The target was a DUF2489 domain-containing protein from Bradyrhizobium.

Target sequence: MSWNESEIMEARHAIFGAAQDMLAGKLTYIEGARKIVAAWRASKLDERDADVLPFVGIDSETEALPFGEMRAHWQPAALDALRPEIDRMEVWARQLGELRCRNLVARFSSGQIKIEKF

Starting minibinder sequence: KTLKERIIDMLWAVGYAAAPNAGVEDFPSSKEELAVRIEEILKKFPELVSEKGKPISRAQRRELYRRAGEAARKGPKAFFAEVAAYLEEVRQQ

The predicted pose of the binder on its target:
Amino acid sequence: MSWNESEIMEARHAIFGAAQDMLAGKLTYIEGARKIVAAWRASKLDERDADVLPFVGIDSETEALPFGEMRAHWQPAALDALRPEIDRMEVWARQLGELRCRNLVARFSSGQIKIEKF
Amino acid sequence: KTLKERIIDMLWAVGYAAAPNAGVEDFPSSKEELAVRIEEILKKFPELVSEKGKPISRAQRRELYRRAGEAARKGPKAFFAEVAAYLEEVRQQ
Repeated sequence: MSWNESEIMEARHAIFGAAQDMLAGKLTYIEGARKIVAAWRASKLDERDADVLPFVGIDSETEALPFGEMRAHWQPAALDALRPEIDRMEVWARQLGELRCRNLVARFSSGQIKIEKF
Repeated sequence: KTLKERIIDMLWAVGYAAAPNAGVEDFPSSKEELAVRIEEILKKFPELVSEKGKPISRAQRRELYRRAGEAARKGPKAFFAEVAAYLEEVRQQ
């Protein structure tokens, strides 16, 4: 496998893993959207993929919300005050993304989307 | 990204994702095509997409996207009509 194919397969593994983790409750849909978008270009999935596009929208709409390292730039009281809005955005994100995650998992599991062979 | 660009991105995502699943064949085939039509609508509501006006809130954008996504299943006329109708509701608040 060339380094280019290896990069594609790594990106596809990241998308597949994020979709599985969101369905399992191990990853929020907001954080999951960020992971999918970060991997999308390298994955060589269609730029109009109907199961990826909603995550681009979720990522775009939530980009100002503090997750990961950005939380360190916020005062604890400010993070606490944002909790209700973050929870509402997560409910919204799940409503948009849950079916998409199920579709992605099915497409990866069936081989419709090629992932690294064993 | 500007607020307008985020709204266009999300409307493209919810409309395009909903339209194929519902069998709607005449939905815009590209984000550029959709953006032209959405920008025509937004010209009627400049205060809602400008920081100098009263920009549409995150909660209002979530409701916009929910309504637009549902309308997309009925076709592009319903989709664009619902976008305009909800923005009018927001303007009157």

All structures and binding changes here were predicted by a model, not measured.

## Candidate 1: Y65K

Y65, on binder helix 3, hydrogen-bonded to target E61 and rested against E61 and W92. Variant Y65K was predicted to be strongly affinity-lowering. The model could not place it reliably on the target, perhaps because lysine lacks the flat ring that lay against W92.

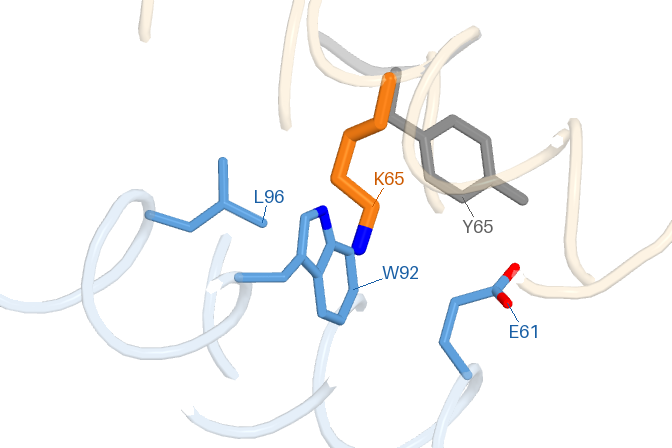
Y65K overlaid on the parent pose, with the old side chain gray, the new one orange, and target E61, W92 and L96 blue. Only one of the repeated predictions is pictured each time, with dashes for its possible hydrogen bonds; a bond that most other predictions lack is treated as absent in the text.

## Candidate 2: R6Y

R6, on binder helix 1, only grazed target S60, E61 and E63. The R6Y mutant was expected to bind far less avidly than the parent sequence. No dependable binding mode emerged. This acidic patch may favor a flexible, positive side chain even where direct contact is light.

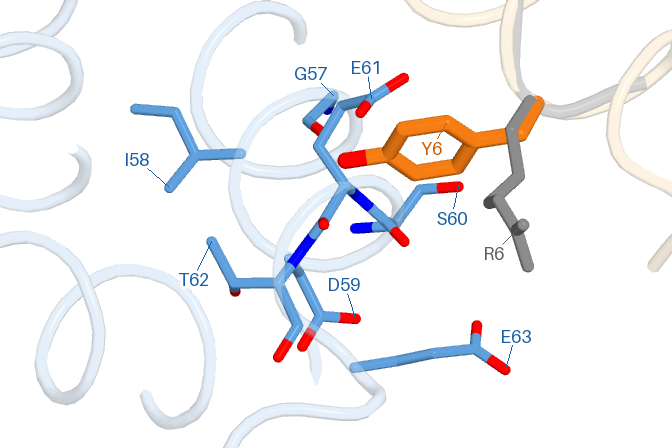
R6Y overlaid on the parent pose, near target S60, E61 and E63.

## Candidate 3: W12D

W12, on binder helix 1, lay against target R48 and L53. The modelled interface after W12D was plausibly much less stable. Its geometry was uncertain, but a small, charged aspartate probably could not replace a broad ring against leucine, even with an arginine nearby.

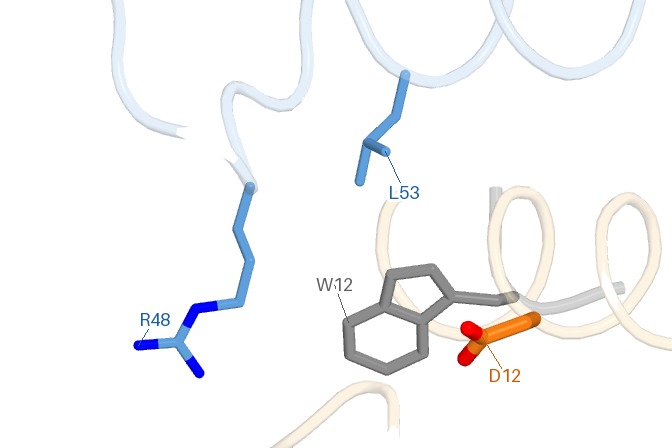
W12D overlaid on the parent pose, beside target R48 and L53.

## Candidate 4: N21D

N21, on binder helix 1, made only glancing contact with target R100. According to the prediction, the N21D variant bound better than the parent sequence. D21 formed a salt bridge with R100, suggesting that the site rewarded a negative charge on a side chain of nearly unchanged size. N21D was carried forward.

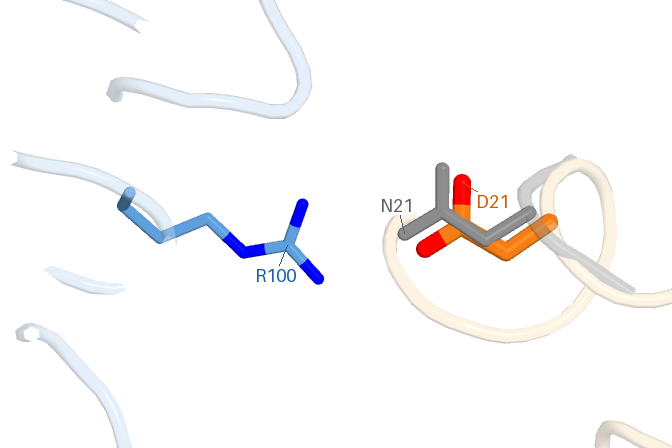
N21D beside target R100.

## Candidate 5: Y65R

In the new parent sequence, binder Y65 still leaned on target E61 and hydrogen-bonded to it. Variant Y65R was computed to be sharply affinity-lowering, and it had no trustworthy placement. As with lysine, a positive charge near E61 seemed a poor exchange for tyrosine's ring and hydroxyl.

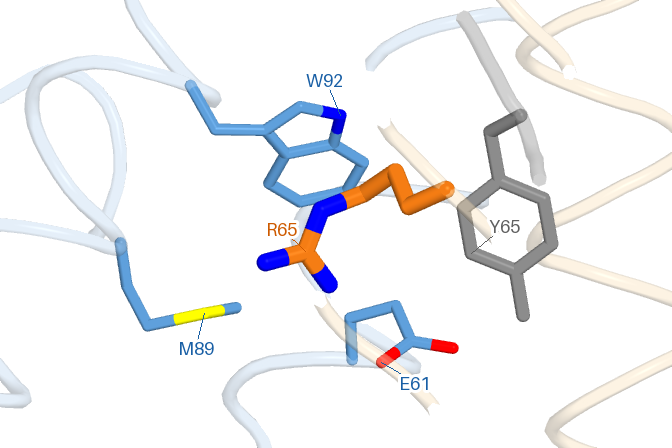
Y65R with target E61, M89 and W92.

## Candidate 6: R61M

Binder R61, on helix 3, formed a salt bridge with target E61. The R61M mutant was expected to bind more avidly than the parent sequence, and the substitution was kept.

M61 hardly reached the target, but binder R6 switched its salt bridge from target E63 to E61. Binder Y16 gained contact with target A50, and binder A17 a backbone hydrogen bond to target R100, while binder M10 and W12 lost touch with target L96 and R48, respectively. Removing one arginine may have freed E61 for the other, although so many shifts left the cause uncertain.

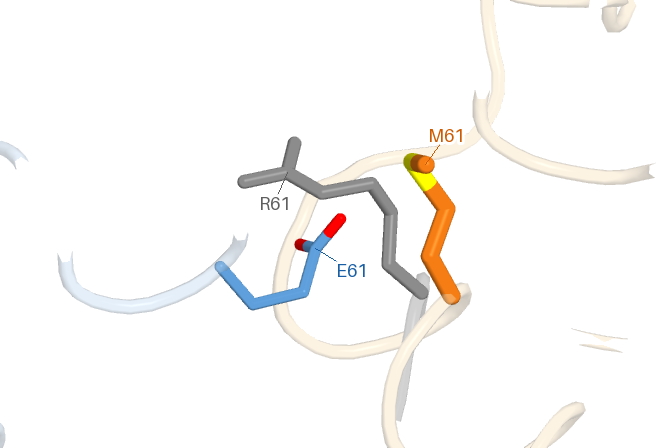
Binder substitution R61M beside target E61.

## Candidate 7: A13G

A13, on binder helix 1, sat against target L53. The predicted interface after A13G was plausibly far less stable, and the model settled on no reliable arrangement. Glycine removes a methyl group and tends to loosen helices, costs that this particular parent sequence apparently could not absorb.

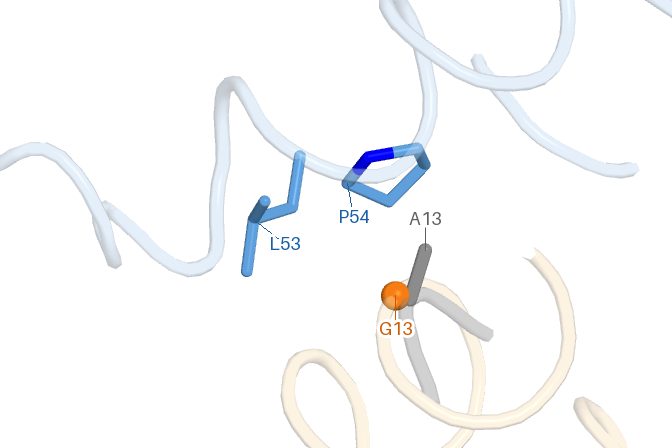
A13G with target L53 and P54.

## Candidate 8: P20V

P20, on binder helix 1, had no consistent contact with the target. According to the prediction, the P20V variant bound better than the parent sequence, which it replaced.

V20 settled against target A50. Binder W12 gained contact with target R48 and L53, and binder K1 hydrogen-bonded to target S60. Binder V14, Y16 and A17 lost their respective contacts with target L96, A50 and R100. Valine probably helped by supplying a small hydrophobic contact and the backbone amide hydrogen that proline lacks.

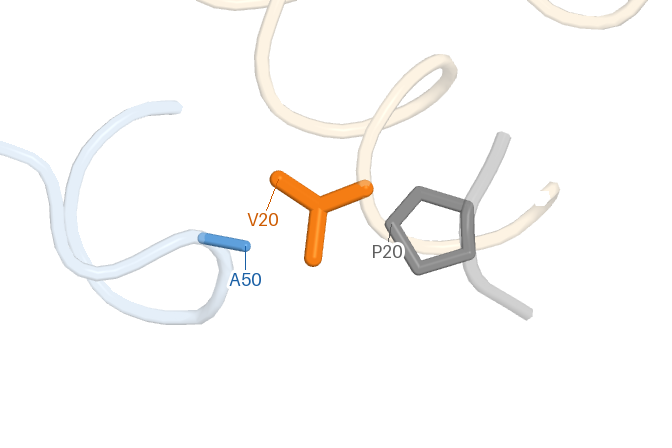
P20V beside target A50.

## Candidate 9: Y16F

Y16, on binder helix 1, rested on target R48 and L53. Variant Y16F was predicted to be affinity-preserving and was not adopted. F16 kept both contacts, implying that the ring did the work and the hydroxyl added little.

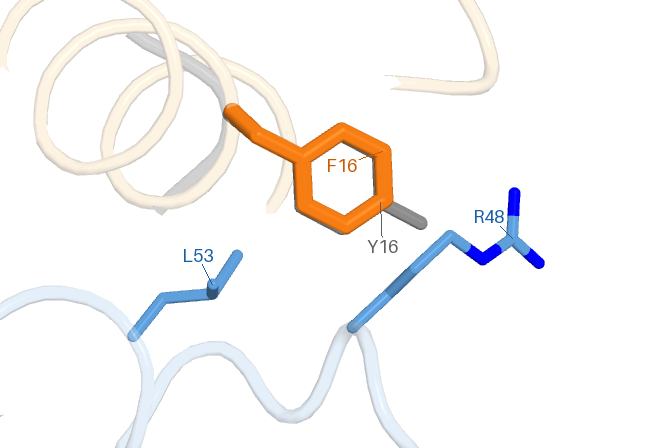
Y16F with target R48 and L53.

## Candidate 10: A13G

Binder A13 still touched target L53 in the parent sequence, which now carried V20. Here the A13G mutant was expected to bind more avidly than the parent, and it was carried forward.

G13 only brushed target L53 and P54. Binder D9 now lay against target S60 and hydrogen-bonded to it in place of binder K1, and binder V14 regained target L96. Losing the methyl group may have let the helix seat differently. Only P20V separated this variant from candidate 7, so a helix without that proline may have been better able to tolerate glycine.

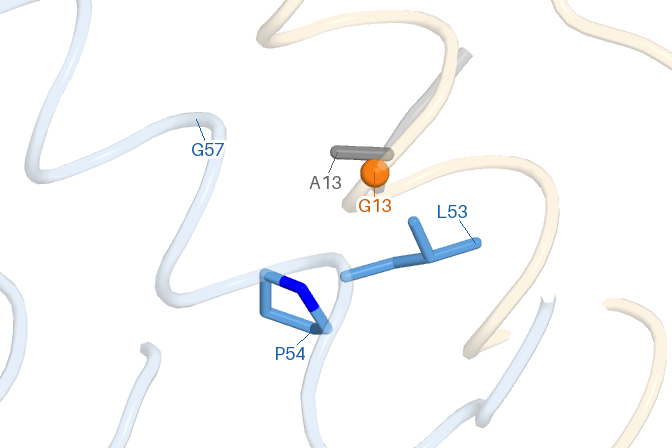
A13G with target L53, P54 and G57.

## Candidate 11: R6P

Binder R6 held a salt bridge with target E61. The computed interface after R6P was plausibly much less stable. P6 merely skimmed target S60 and E61, while binder M10 gained contact with target L96 and binder R62 lost target M89. Like tyrosine, proline removed a positive charge from an acidic patch, and it may also have distorted the helix.

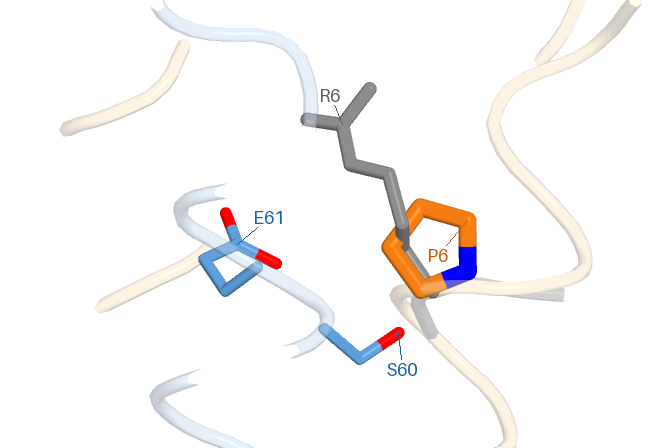
R6P with target S60 and E61.

## Candidate 12: S29E

S29, in a binder loop, hydrogen-bonded through its backbone to target R48. According to the prediction, the S29E variant bound about as well as the parent sequence, which was retained. E29 made the same bond, which presumably depended little on the side chain.

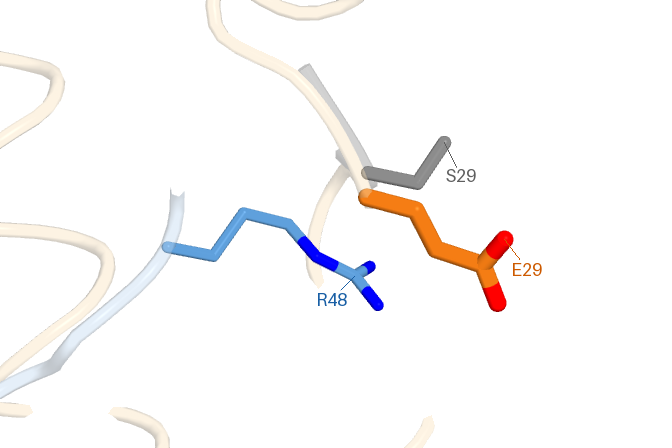
S29E beside target R48.

## Candidate 13: Y16E

The ring of binder Y16 lay across target R48 and L53. Variant Y16E was predicted to be strongly affinity-lowering. E16 kept only the L53 contact and formed no salt bridge with R48. Binder D9 also lost its hold on target S60, and binder A17 left target A50. Together with Y16F, this suggested a need for a broad, largely nonpolar side chain.

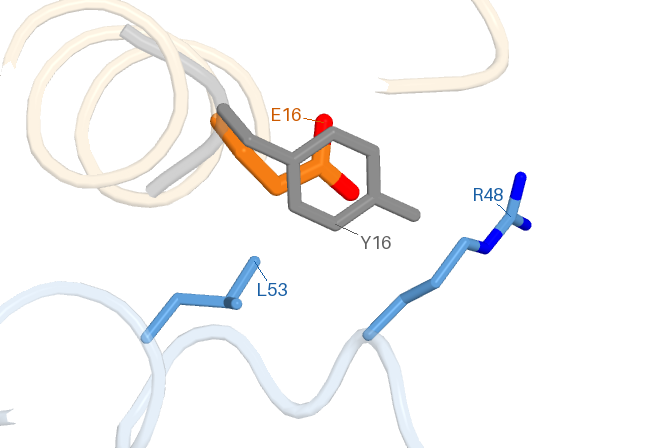
Y16E with target R48 and L53.

## Candidate 14: D21A

Binder D21 was paired with target R100 in a salt bridge. The D21A mutant was expected to bind less avidly than the parent sequence. A21 made no lasting contact, and binder V14 slipped off target L96. The result supported the inference from N21D that the charge pair was useful.

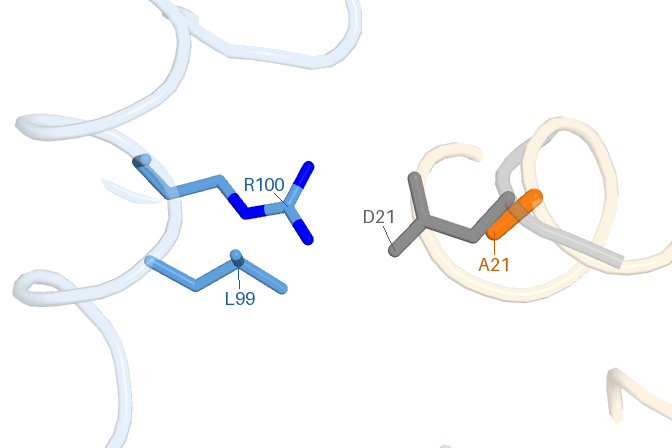
D21A with target L99 and R100.

## Candidate 15: A17I

A17, on binder helix 1, nestled against target A50 and P54. The modelled interface after A17I was plausibly far less stable. I17 kept both contacts and added target L53, but binder V14 and V20 lost target L96 and A50, and the salt bridge from binder D21 to target R100 broke. The bulkier side chain probably propped the helix away from the surface.

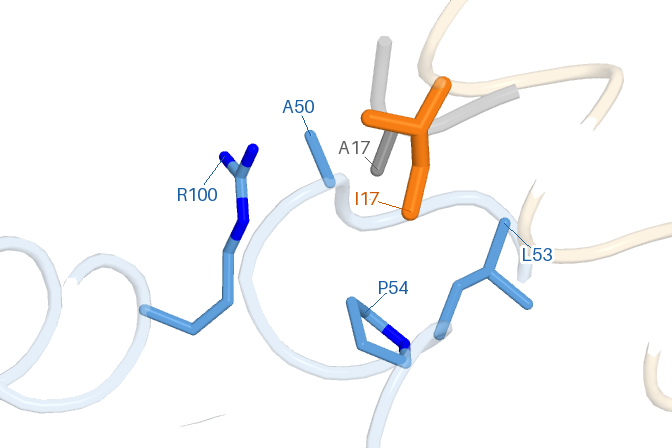
A17I with target A50, L53, P54 and R100.

## Candidate 16: A17Y

This substitution put an aromatic ring where binder A17 met target A50 and P54. According to the prediction, the A17Y variant bound far worse than the parent sequence. Its placement was too uncertain to show contacts, but the result agreed with A17I in suggesting little room here.

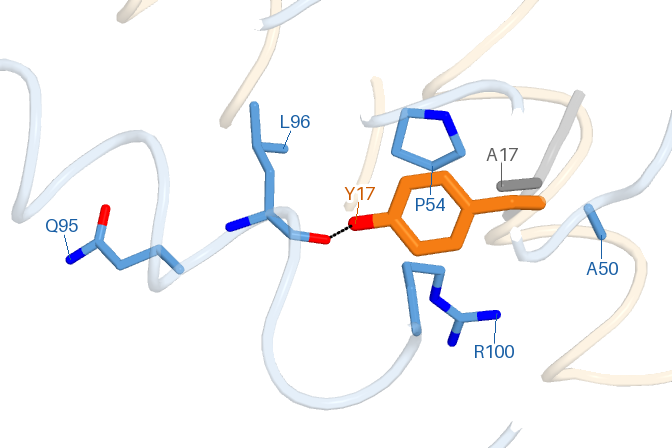
A17Y with target A50, P54, Q95, L96 and R100.

## What the predictions favored

The best design was candidate 10, carrying A13G/P20V/N21D/R61M. Its interface was modelled with confidence, and its predicted binding was far better than that of the starting sequence.

Final sequence: KTLKERIIDMLWGVGYAAAVDAGVEDFPSSKEELAVRIEEILKKFPELVSEKGKPISRAQMRELYRRAGEAARKGPKAFFAEVAAYLEEVRQQ

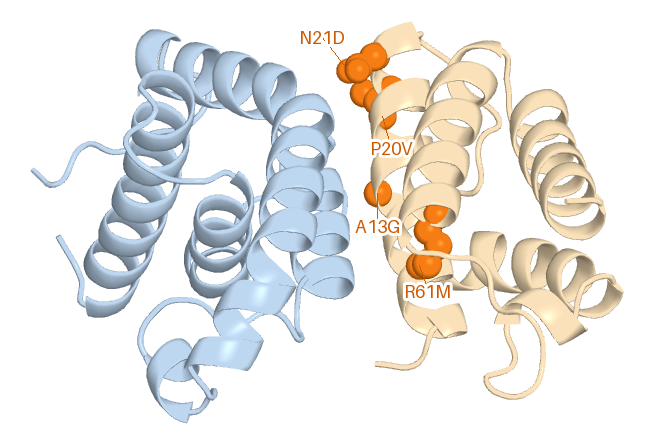
The final complex, with the target pale blue, the binder pale orange and the side chains that differ from the start as orange spheres.

Binder helix 1 carried most of the interface. The predictions favored aromatic rings at binder positions 12 and 16 against target R48 and L53, with tyrosine or phenylalanine serving at 16. They preferred a small alanine at 17 and valine over proline at 20, both against target A50. Glycine at 13 was favored only once V20 was present. Charge pairs flanked this patch, joining binder R6 to target E61 and binder D21 to target R100.

On binder helix 3, the predictions favored tyrosine at 65 against target E61 and W92, and methionine over arginine at 61. Binder D9, M10, V14, R58 and R62 also contacted the target but were never varied, so their preferences remained unknown. Binder loop position 29 accepted serine or glutamate.

The binder changes to avoid, on these predictions, were charged residues in place of the rings at 12, 16 and 65, added bulk at 17, proline at 6 or 20, and loss of the charges at 6 and 21.